# Fitting a nanobody to a charged, helical surface

How do you hold on to a surface covered in carboxylates? Water already solvates them well, so a salt bridge may barely repay the cost of forming it, and any nonpolar side chain has to find room among the charges. That was the problem posed by this site on a site-specific, adenine-specific DNA methyltransferase from an unclassified Caudoviricetes phage. Every structure and binding outcome here was computed, and none was measured.

Target sequence: MVTAQGELRFLGGIMDKLWKIADAMKRAAERDSHAGLYAEREDLASEISRYESWEDEGQRYGEPKPERPTLKSVNDALKFHGYKWNARSGEVVKA

Starting nanobody: EVQLVESGGGVVQPGGSLRLSCVASRISGRLGVMAWYRQTPGNQRDWLATITSRGSTTYADSVKGRFTVSRDNAKNTVYLQMNSLRPEDTALYYCRDYARRYWGQGTLVTVSS

In silico complex, binder last:
Amino acid sequence: MVTAQGELRFLGGIMDKLWKIADAMKRAAERDSHAGLYAEREDLASEISRYESWEDEGQRYGEPKPERPTLKSVNDALKFHGYKWNARSGEVVKA
Amino acid sequence: EVQLVESGGGVVQPGGSLRLSCVASRISGRLGVMAWYRQTPGNQRDWLATITSRGSTTYADSVKGRFTVSRDNAKNTVYLQMNSLRPEDTALYYCRDYARRYWGQGTLVTVSS
């Protein structure tokens, strides 16, 4: 999942970090066969894509600016499923 | 090919109701954030409603209280229930899958008095 999207920095470092966490969530969900974490990753990726689409085009359609996913909201979702983001390793690990 | 297919459009009288469907076919994942838009000739598309993966909804002021977006994840389908329809709701209606930045081809709604 870290492909052209992860290499394009349209919104600065926070968007890169959010994509990095989303990719790590996918790796962890597949490693642990954890459907709930997989669903959280899909939701996060979709919300990031929604925000990026609004920056590119959605504002001209009258769509209100969506809230960008925050690091706090992502960490809360991870904690709910028994996981945490390890910034030093770049991995999502069991808490 | 990844396709979104809208359906349910047609001709109705003012005050009438229609339910639109947006079915995703050949999606290798599941639907994420979905939205409905509409377009009249010579104009840009207008955003109408958004529904998140968890079911949270937002609406444009012009349709709030009359239109309801909903989803059925088991069927990979999103709906737009349109009530109290007015002639100004006449438009081509589109759904959108933000995860893939795809549009459907649209379904025509005509509200004629």

Residues are numbered sequentially along each chain, with no antibody scheme. At the start, the binder's CDR loops lay against an acidic helix, while its framework residues Y37, R45, W47 and W103 gathered around the target's Y61. Each round made mutations in the best design so far.

## CDR3 and CDR1 along the helix

The first round changed R to I at position 96 and R to K at position 101. The binder's R96 had a hydrogen bond to target S53 and a salt bridge to E57, while R101 paired with target E52 and D56. Swapped into the starting design, the mutations severely impaired predicted binding. No reliable pose emerged. Losing the charge at 96 may have mattered, but the two effects could not be separated.

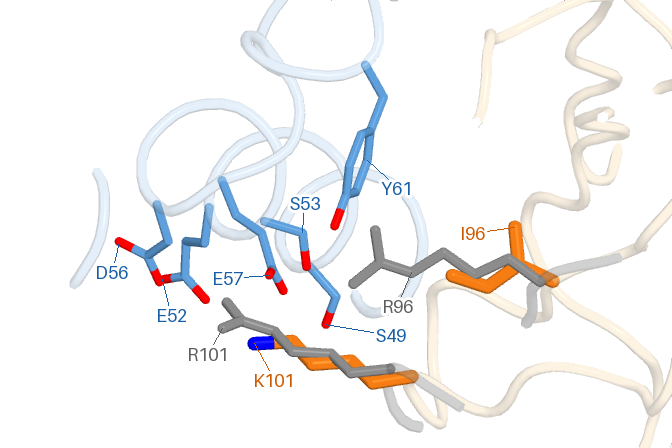
R to I at 96 and R to K at 101 near target E52, D56 and E57, with old side chains gray, new ones orange and target residues blue. Throughout, dashed lines are the polar contacts of just the one model drawn; some don't hold up in repeat predictions, and the text doesn't count them.

Next came V to G at position 33 and R to K at position 96. The valine had packed against target S46, E47 and R50, and the arginine had held target S53 and E57. Next to the starting design, this variant was predicted to bind about equally well. Glycine lost the packing but kept a backbone hydrogen bond to S46. Lysine retained the arginine's partners, suggesting that either positive side chain could serve.

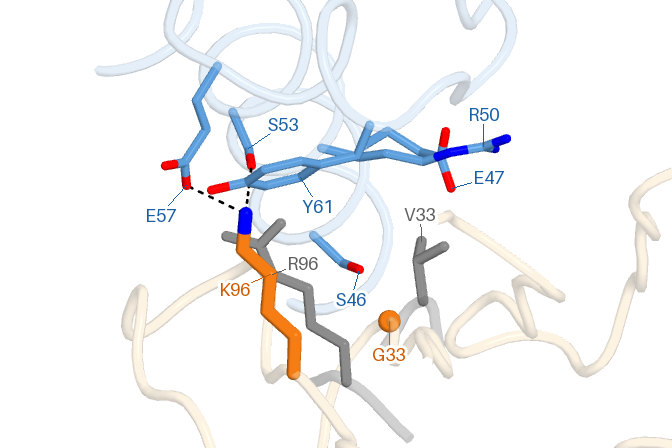
V to G at 33 and R to K at 96, with target S46, E47, R50, S53 and E57.

Round three tried V to M at position 33, against that same patch, and A to F at position 99, where alanine had only grazed target S46 and S49. The computed effect was improved binding, and both mutations were carried forward. Methionine kept the valine's packing, with its backbone now bonding to target D43. Phenylalanine lay against target W19, R41, A45 and S46 and made a backbone hydrogen bond to S46. Filling that space probably helped, though neither mutation was tested alone.

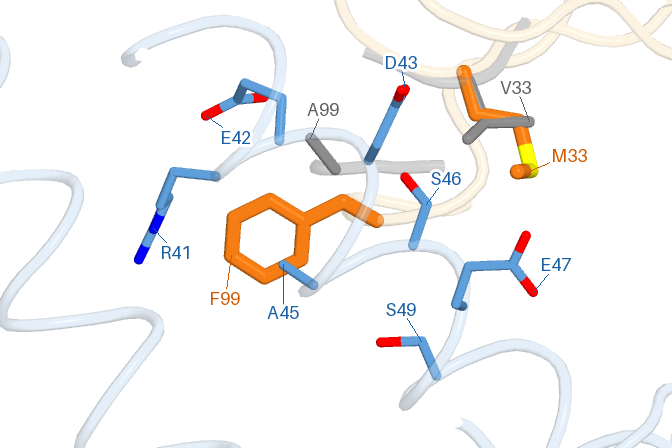
V to M at 33 and A to F at 99 near target R41, D43, A45 and S46, with the old binder overlaid on the new pose.

## CDR2 and the acidic face

Round four changed S to P at position 53 and R to F at position 100. The serine had touched target A39 and hydrogen-bonded to D43, and the arginine had paired with target E42. Relative to the best design so far, the model suggested about the same binding. The pose shifted, bringing proline against target S46 and phenylalanine against A4 and Q5. New contacts may have offset those lost.

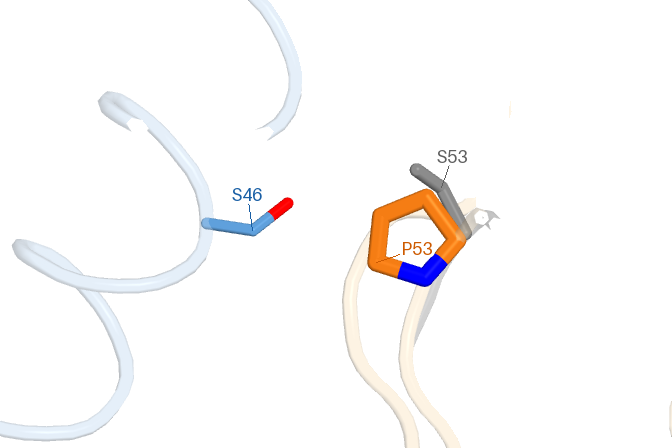
S to P at 53 beside target S46, with the old binder overlaid on the new pose.

Then came T to K at position 52, where threonine had scarcely reached target D43. The modelled interface was more stable, and the lysine was kept. It formed a salt bridge with target E47. Since this mutation came alone, the gain belonged to it, most likely because the longer, positive side chain could reach that carboxylate.

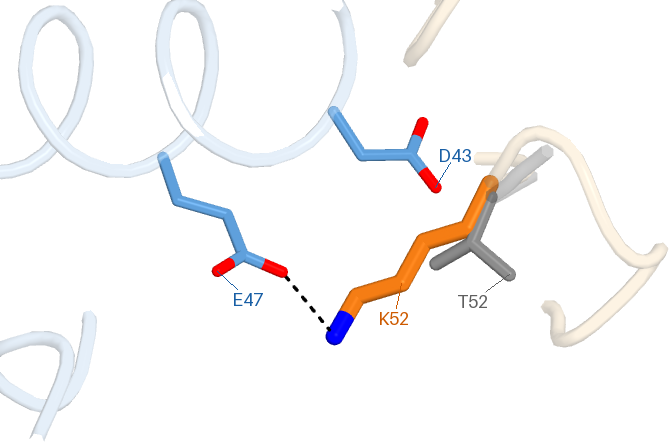
T to K at 52, with target D43 and E47.

## Around the target's Y38 and W19

Round six combined G to K at position 29 with R to S at position 30. The glycine had brushed target Y38, and the arginine had rested on A35 and A39. Predicted affinity roughly matched the best design so far. Lysine packed against Y38, while serine touched A39 and hydrogen-bonded to the backbone of A35. These contacts apparently added little overall.

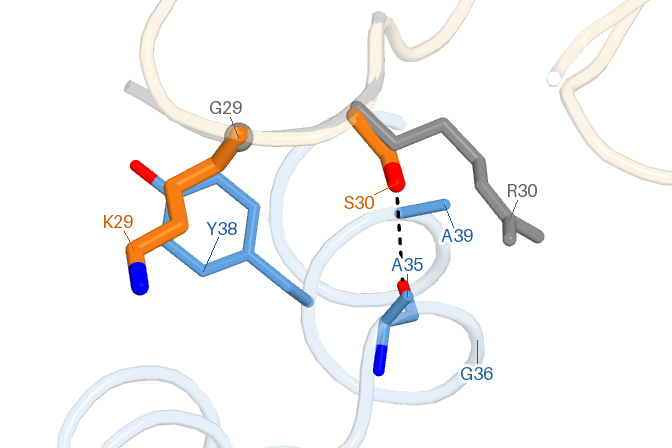
G to K at 29 and R to S at 30, with target A35, Y38 and A39.

Round seven tried G to H at position 32 and F to W at position 99. The glycine had made only glancing contact with target A39, E42 and D43, and the phenylalanine had occupied the patch beside target W19. Together, the mutations sharply weakened predicted binding. Histidine hydrogen-bonded to E42, but tryptophan kept only W19 and A45, and the binder's M33 lost its bond to D43. Either larger ring might have crowded the interface.

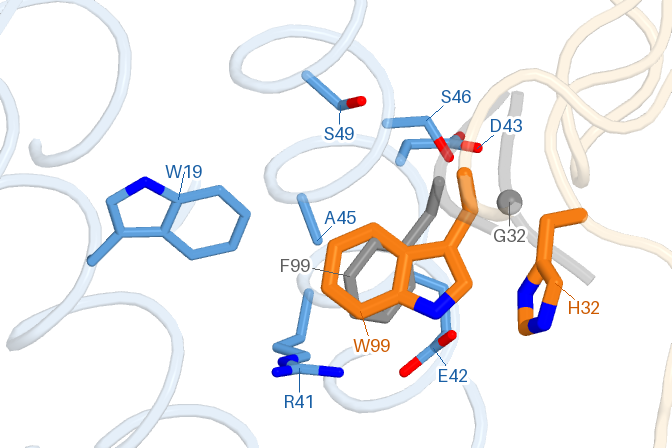
G to H at 32 and F to W at 99, with target W19, R41, E42, A45 and S46.

Round eight made S to D at position 28 and Y to N at position 98. The serine had hardly met target Y38, whereas the tyrosine had packed against target S46, R50 and E63 and hydrogen-bonded to E63. Next to the best design so far, the variant was expected to bind about as well. Aspartate found no lasting partner and asparagine kept only R50, so the tyrosine seemed dispensable despite its contacts.

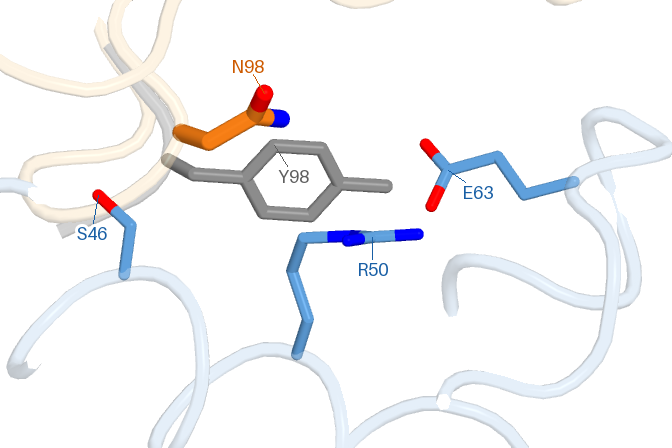
Y to N at 98, with target S46, R50 and E63.

Round nine paired S to Y at position 28, again at the fringe of target Y38, with F to L at position 99, whose ring had reached target W19 and R41. The computed effect was reduced binding. Tyrosine made no stable contact, and leucine touched only target A45 and S46. It was probably too small to span the patch.

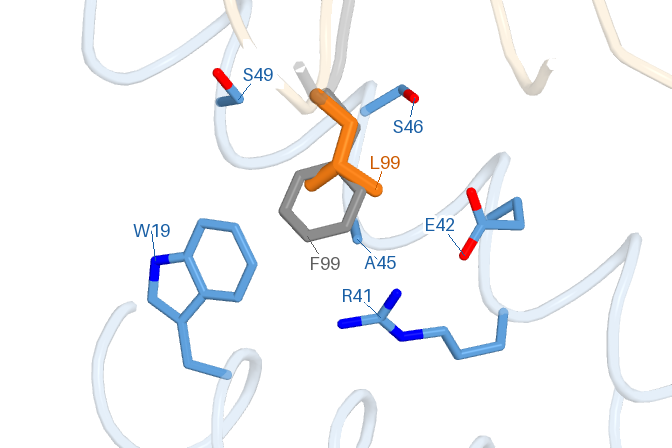
F to L at 99, with target W19, R41, A45 and S46.

Round ten repeated F to L at position 99, now with G to D at position 29, where glycine had skimmed target Y38. Relative to the best design so far, predicted binding was weaker. Aspartate found no steady partner, and leucine again missed target W19 and R41. The same loss with different companions pointed toward the leucine, without isolating it.

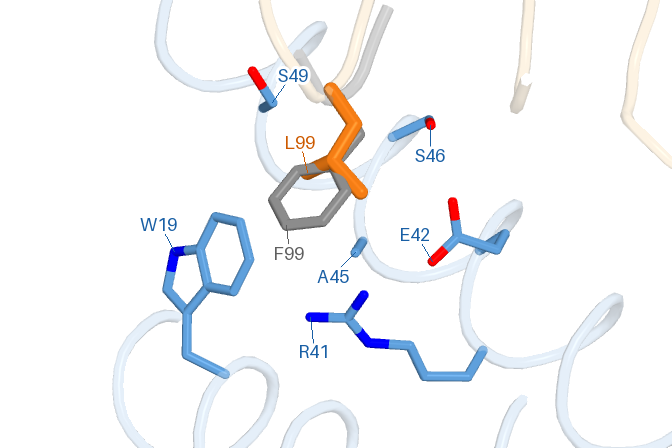
F to L at 99 in round ten, with target W19, R41, A45 and S46.

## Where CDR1 and CDR2 meet the target's A39 and D43

Round eleven brought G to A at position 29, T to N at position 50, and S to Y at position 53. The glycine and threonine had only brushed target Y38 and R50, respectively, while the serine had bonded to D43. The modelled interface was about as stable as before. Alanine and asparagine engaged little. Tyrosine kept a backbone bond to D43 and packed against target Y38, A39 and E42, perhaps compensating for contacts lost by the binder's R30 and M33.

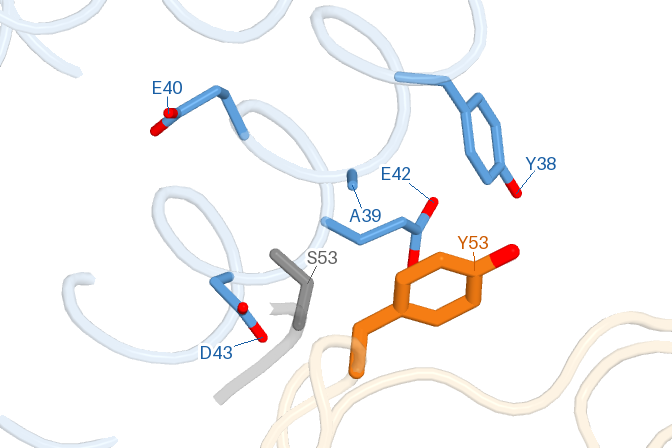
S to Y at 53, with target Y38, A39, E42 and D43.

Round twelve took G to T at position 29, beside target Y38, and S to K at position 53, replacing the hydroxyl that had bonded to target D43. Predicted affinity fell far below that of the best design so far. Threonine had no lasting contact, and lysine held D43 only through its backbone. A positive charge between the binder's K52 and R54 may have been poorly accommodated, although threonine could have contributed.

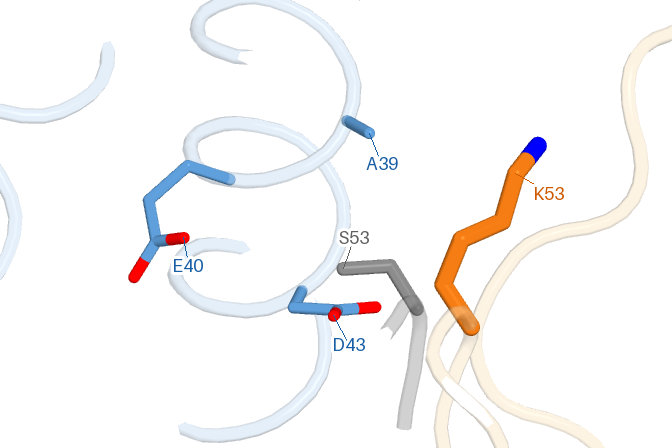
S to K at 53, with target A39, E40 and D43.

Round thirteen tested G to K at position 29 alone, where glycine had barely reached target Y38. Swapped into the best design so far, it left predicted binding essentially unchanged. Lysine again lay against Y38, in a contact perhaps too exposed to matter.

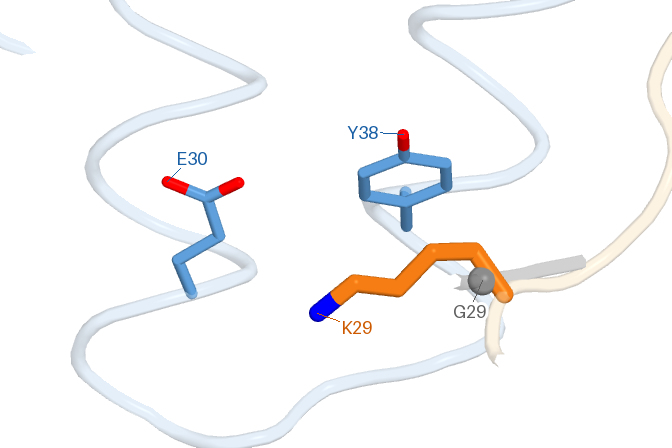
G to K at 29, with target E30 and Y38.

Round fourteen made G to Y at position 32, where glycine had sat lightly against target A39, E42 and D43. Next to the best design so far, the variant was predicted to bind worse. Tyrosine packed on target Y38, A39 and E42, while the binder's R30 lost its packing and M33 its backbone bond. Those losses had been tolerated in round eleven, so they were not a full explanation. As with histidine, the loop may have lacked room for a ring.

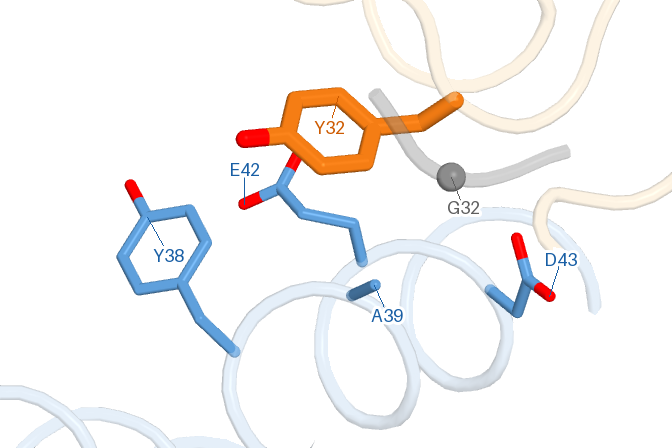
G to Y at 32, with target Y38, A39, E42 and D43.

Round fifteen isolated R to S at position 30, whose arginine had leaned on target A35 and A39. Computed binding was comparable to the best design so far. Serine again touched A39 and bonded to the backbone of A35, suggesting that the long, charged side chain was unnecessary.

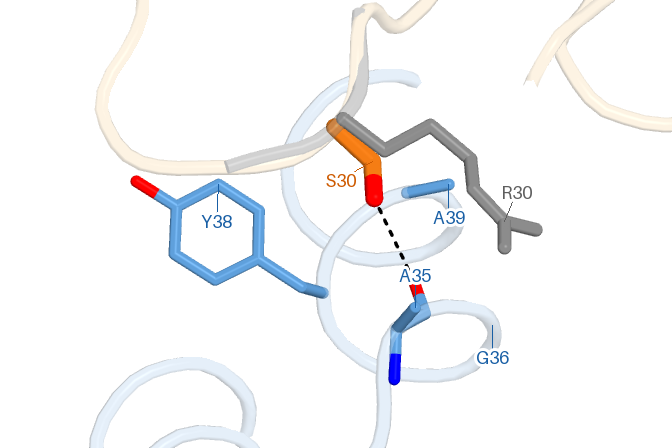
R to S at 30, with target A35 and A39.

Round sixteen joined G to L at position 29, at the edge of target Y38, with R to Y at position 54. That arginine had formed a salt bridge with target E40 and packed against F80. Relative to the best design so far, the model indicated weaker binding. Leucine found no firm contact. Tyrosine touched target A39 and E40 and bonded to the backbone of G36, which probably could not replace the charge pairing, though leucine's share was unknown.

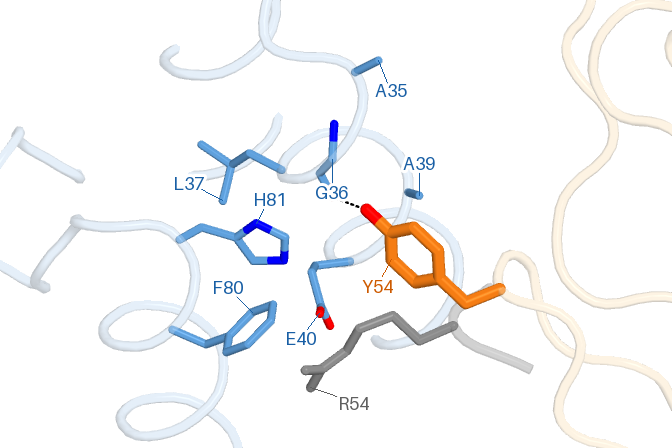
R to Y at 54, with target G36, A39, E40 and F80.

## Across the three loops

Round seventeen combined M to I at position 33 with S to K at position 53. Both old residues had hydrogen-bonded to target D43, and methionine had also covered S46, E47 and R50. The modelled interface was much less stable. Isoleucine kept the packing but lost the backbone bond. Lysine did form a salt bridge with D43, yet the binder's K52 now sat near the target's positive R50. Lysine at 53 had accompanied a large loss twice, making it the likelier cause.

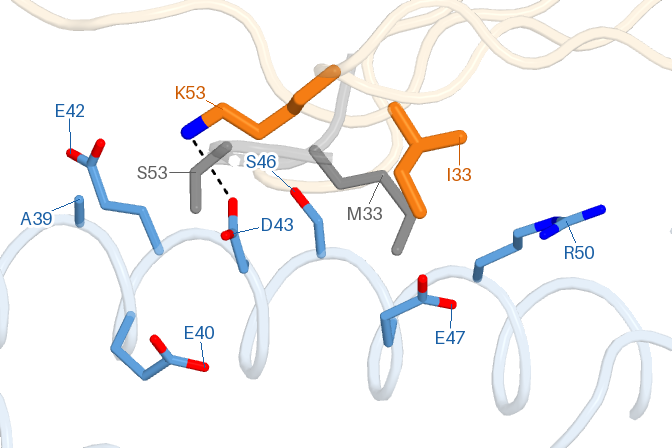
M to I at 33 and S to K at 53, with target D43, S46, E47 and R50.

Round eighteen made R to S at position 30, L to I at position 31, and Y to P at position 98. The arginine had rested on target A35 and A39, the leucine had grazed A39 and E42, and the tyrosine had contacted S46, R50 and E63. Predicted affinity rose above that of the best design so far, and all three mutations were kept. Serine and isoleucine made little contact, while proline packed against S46 and R50. The binder's I27 now packed on target Y38, and its S28 hydrogen-bonded to the same residue. Proline may have stiffened CDR3, or CDR1 may have settled more favorably, but no single mutation could be credited.

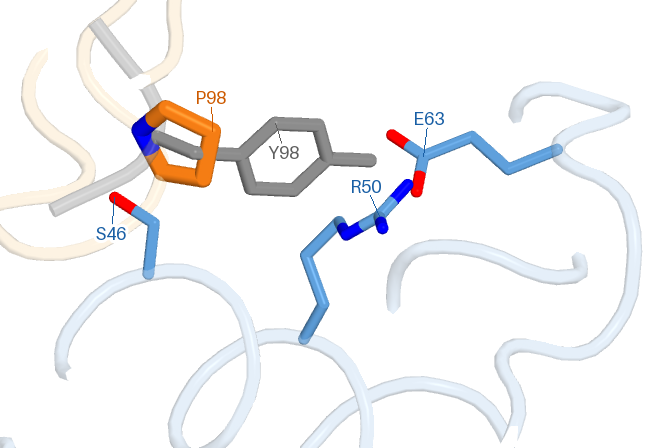
Y to P at 98, with target S46, R50 and E63.

## The whole interface

That design was the best overall, with a confidently modelled interface and far better predicted binding than the start. It carried the mutations from rounds three, five and eighteen.

Final nanobody: EVQLVESGGGVVQPGGSLRLSCVASRISGSIGMMAWYRQTPGNQRDWLATIKSRGSTTYADSVKGRFTVSRDNAKNTVYLQMNSLRPEDTALYYCRDPFRRYWGQGTLVTVSS

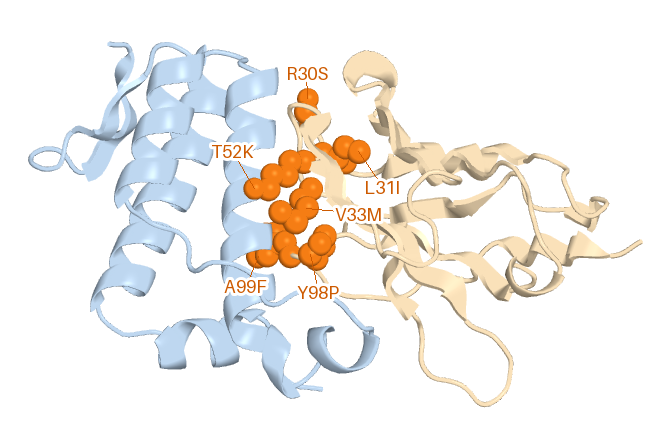
The final complex, with the target pale blue, the binder pale orange and side chains that differ from the start as orange spheres.

So what did this target want? The predictions favored positive side chains that could reach particular carboxylates: binder K52 to target E47, R54 to E40, and arginine or lysine at 96 to E57. They favored phenylalanine at 99 against target W19, R41, A45 and S46, with methionine at 33 and proline at 98 alongside on the helix, though each arrived with other mutations. The binder's I27 and S28 held target Y38. Its framework residues Y37, R45, W47 and W103 still surrounded target Y61, but were never varied.

The predictions argued against a bulky ring in place of glycine at binder position 32 and, less directly, against leucine or tryptophan at 99, lysine at 53, and removing the charge at 54 or 96. Positions 29 and 30 offered little on their own. Even on this acidic surface, the predictions favored a positive charge only where it fitted, together with nonpolar side chains sized to the available space.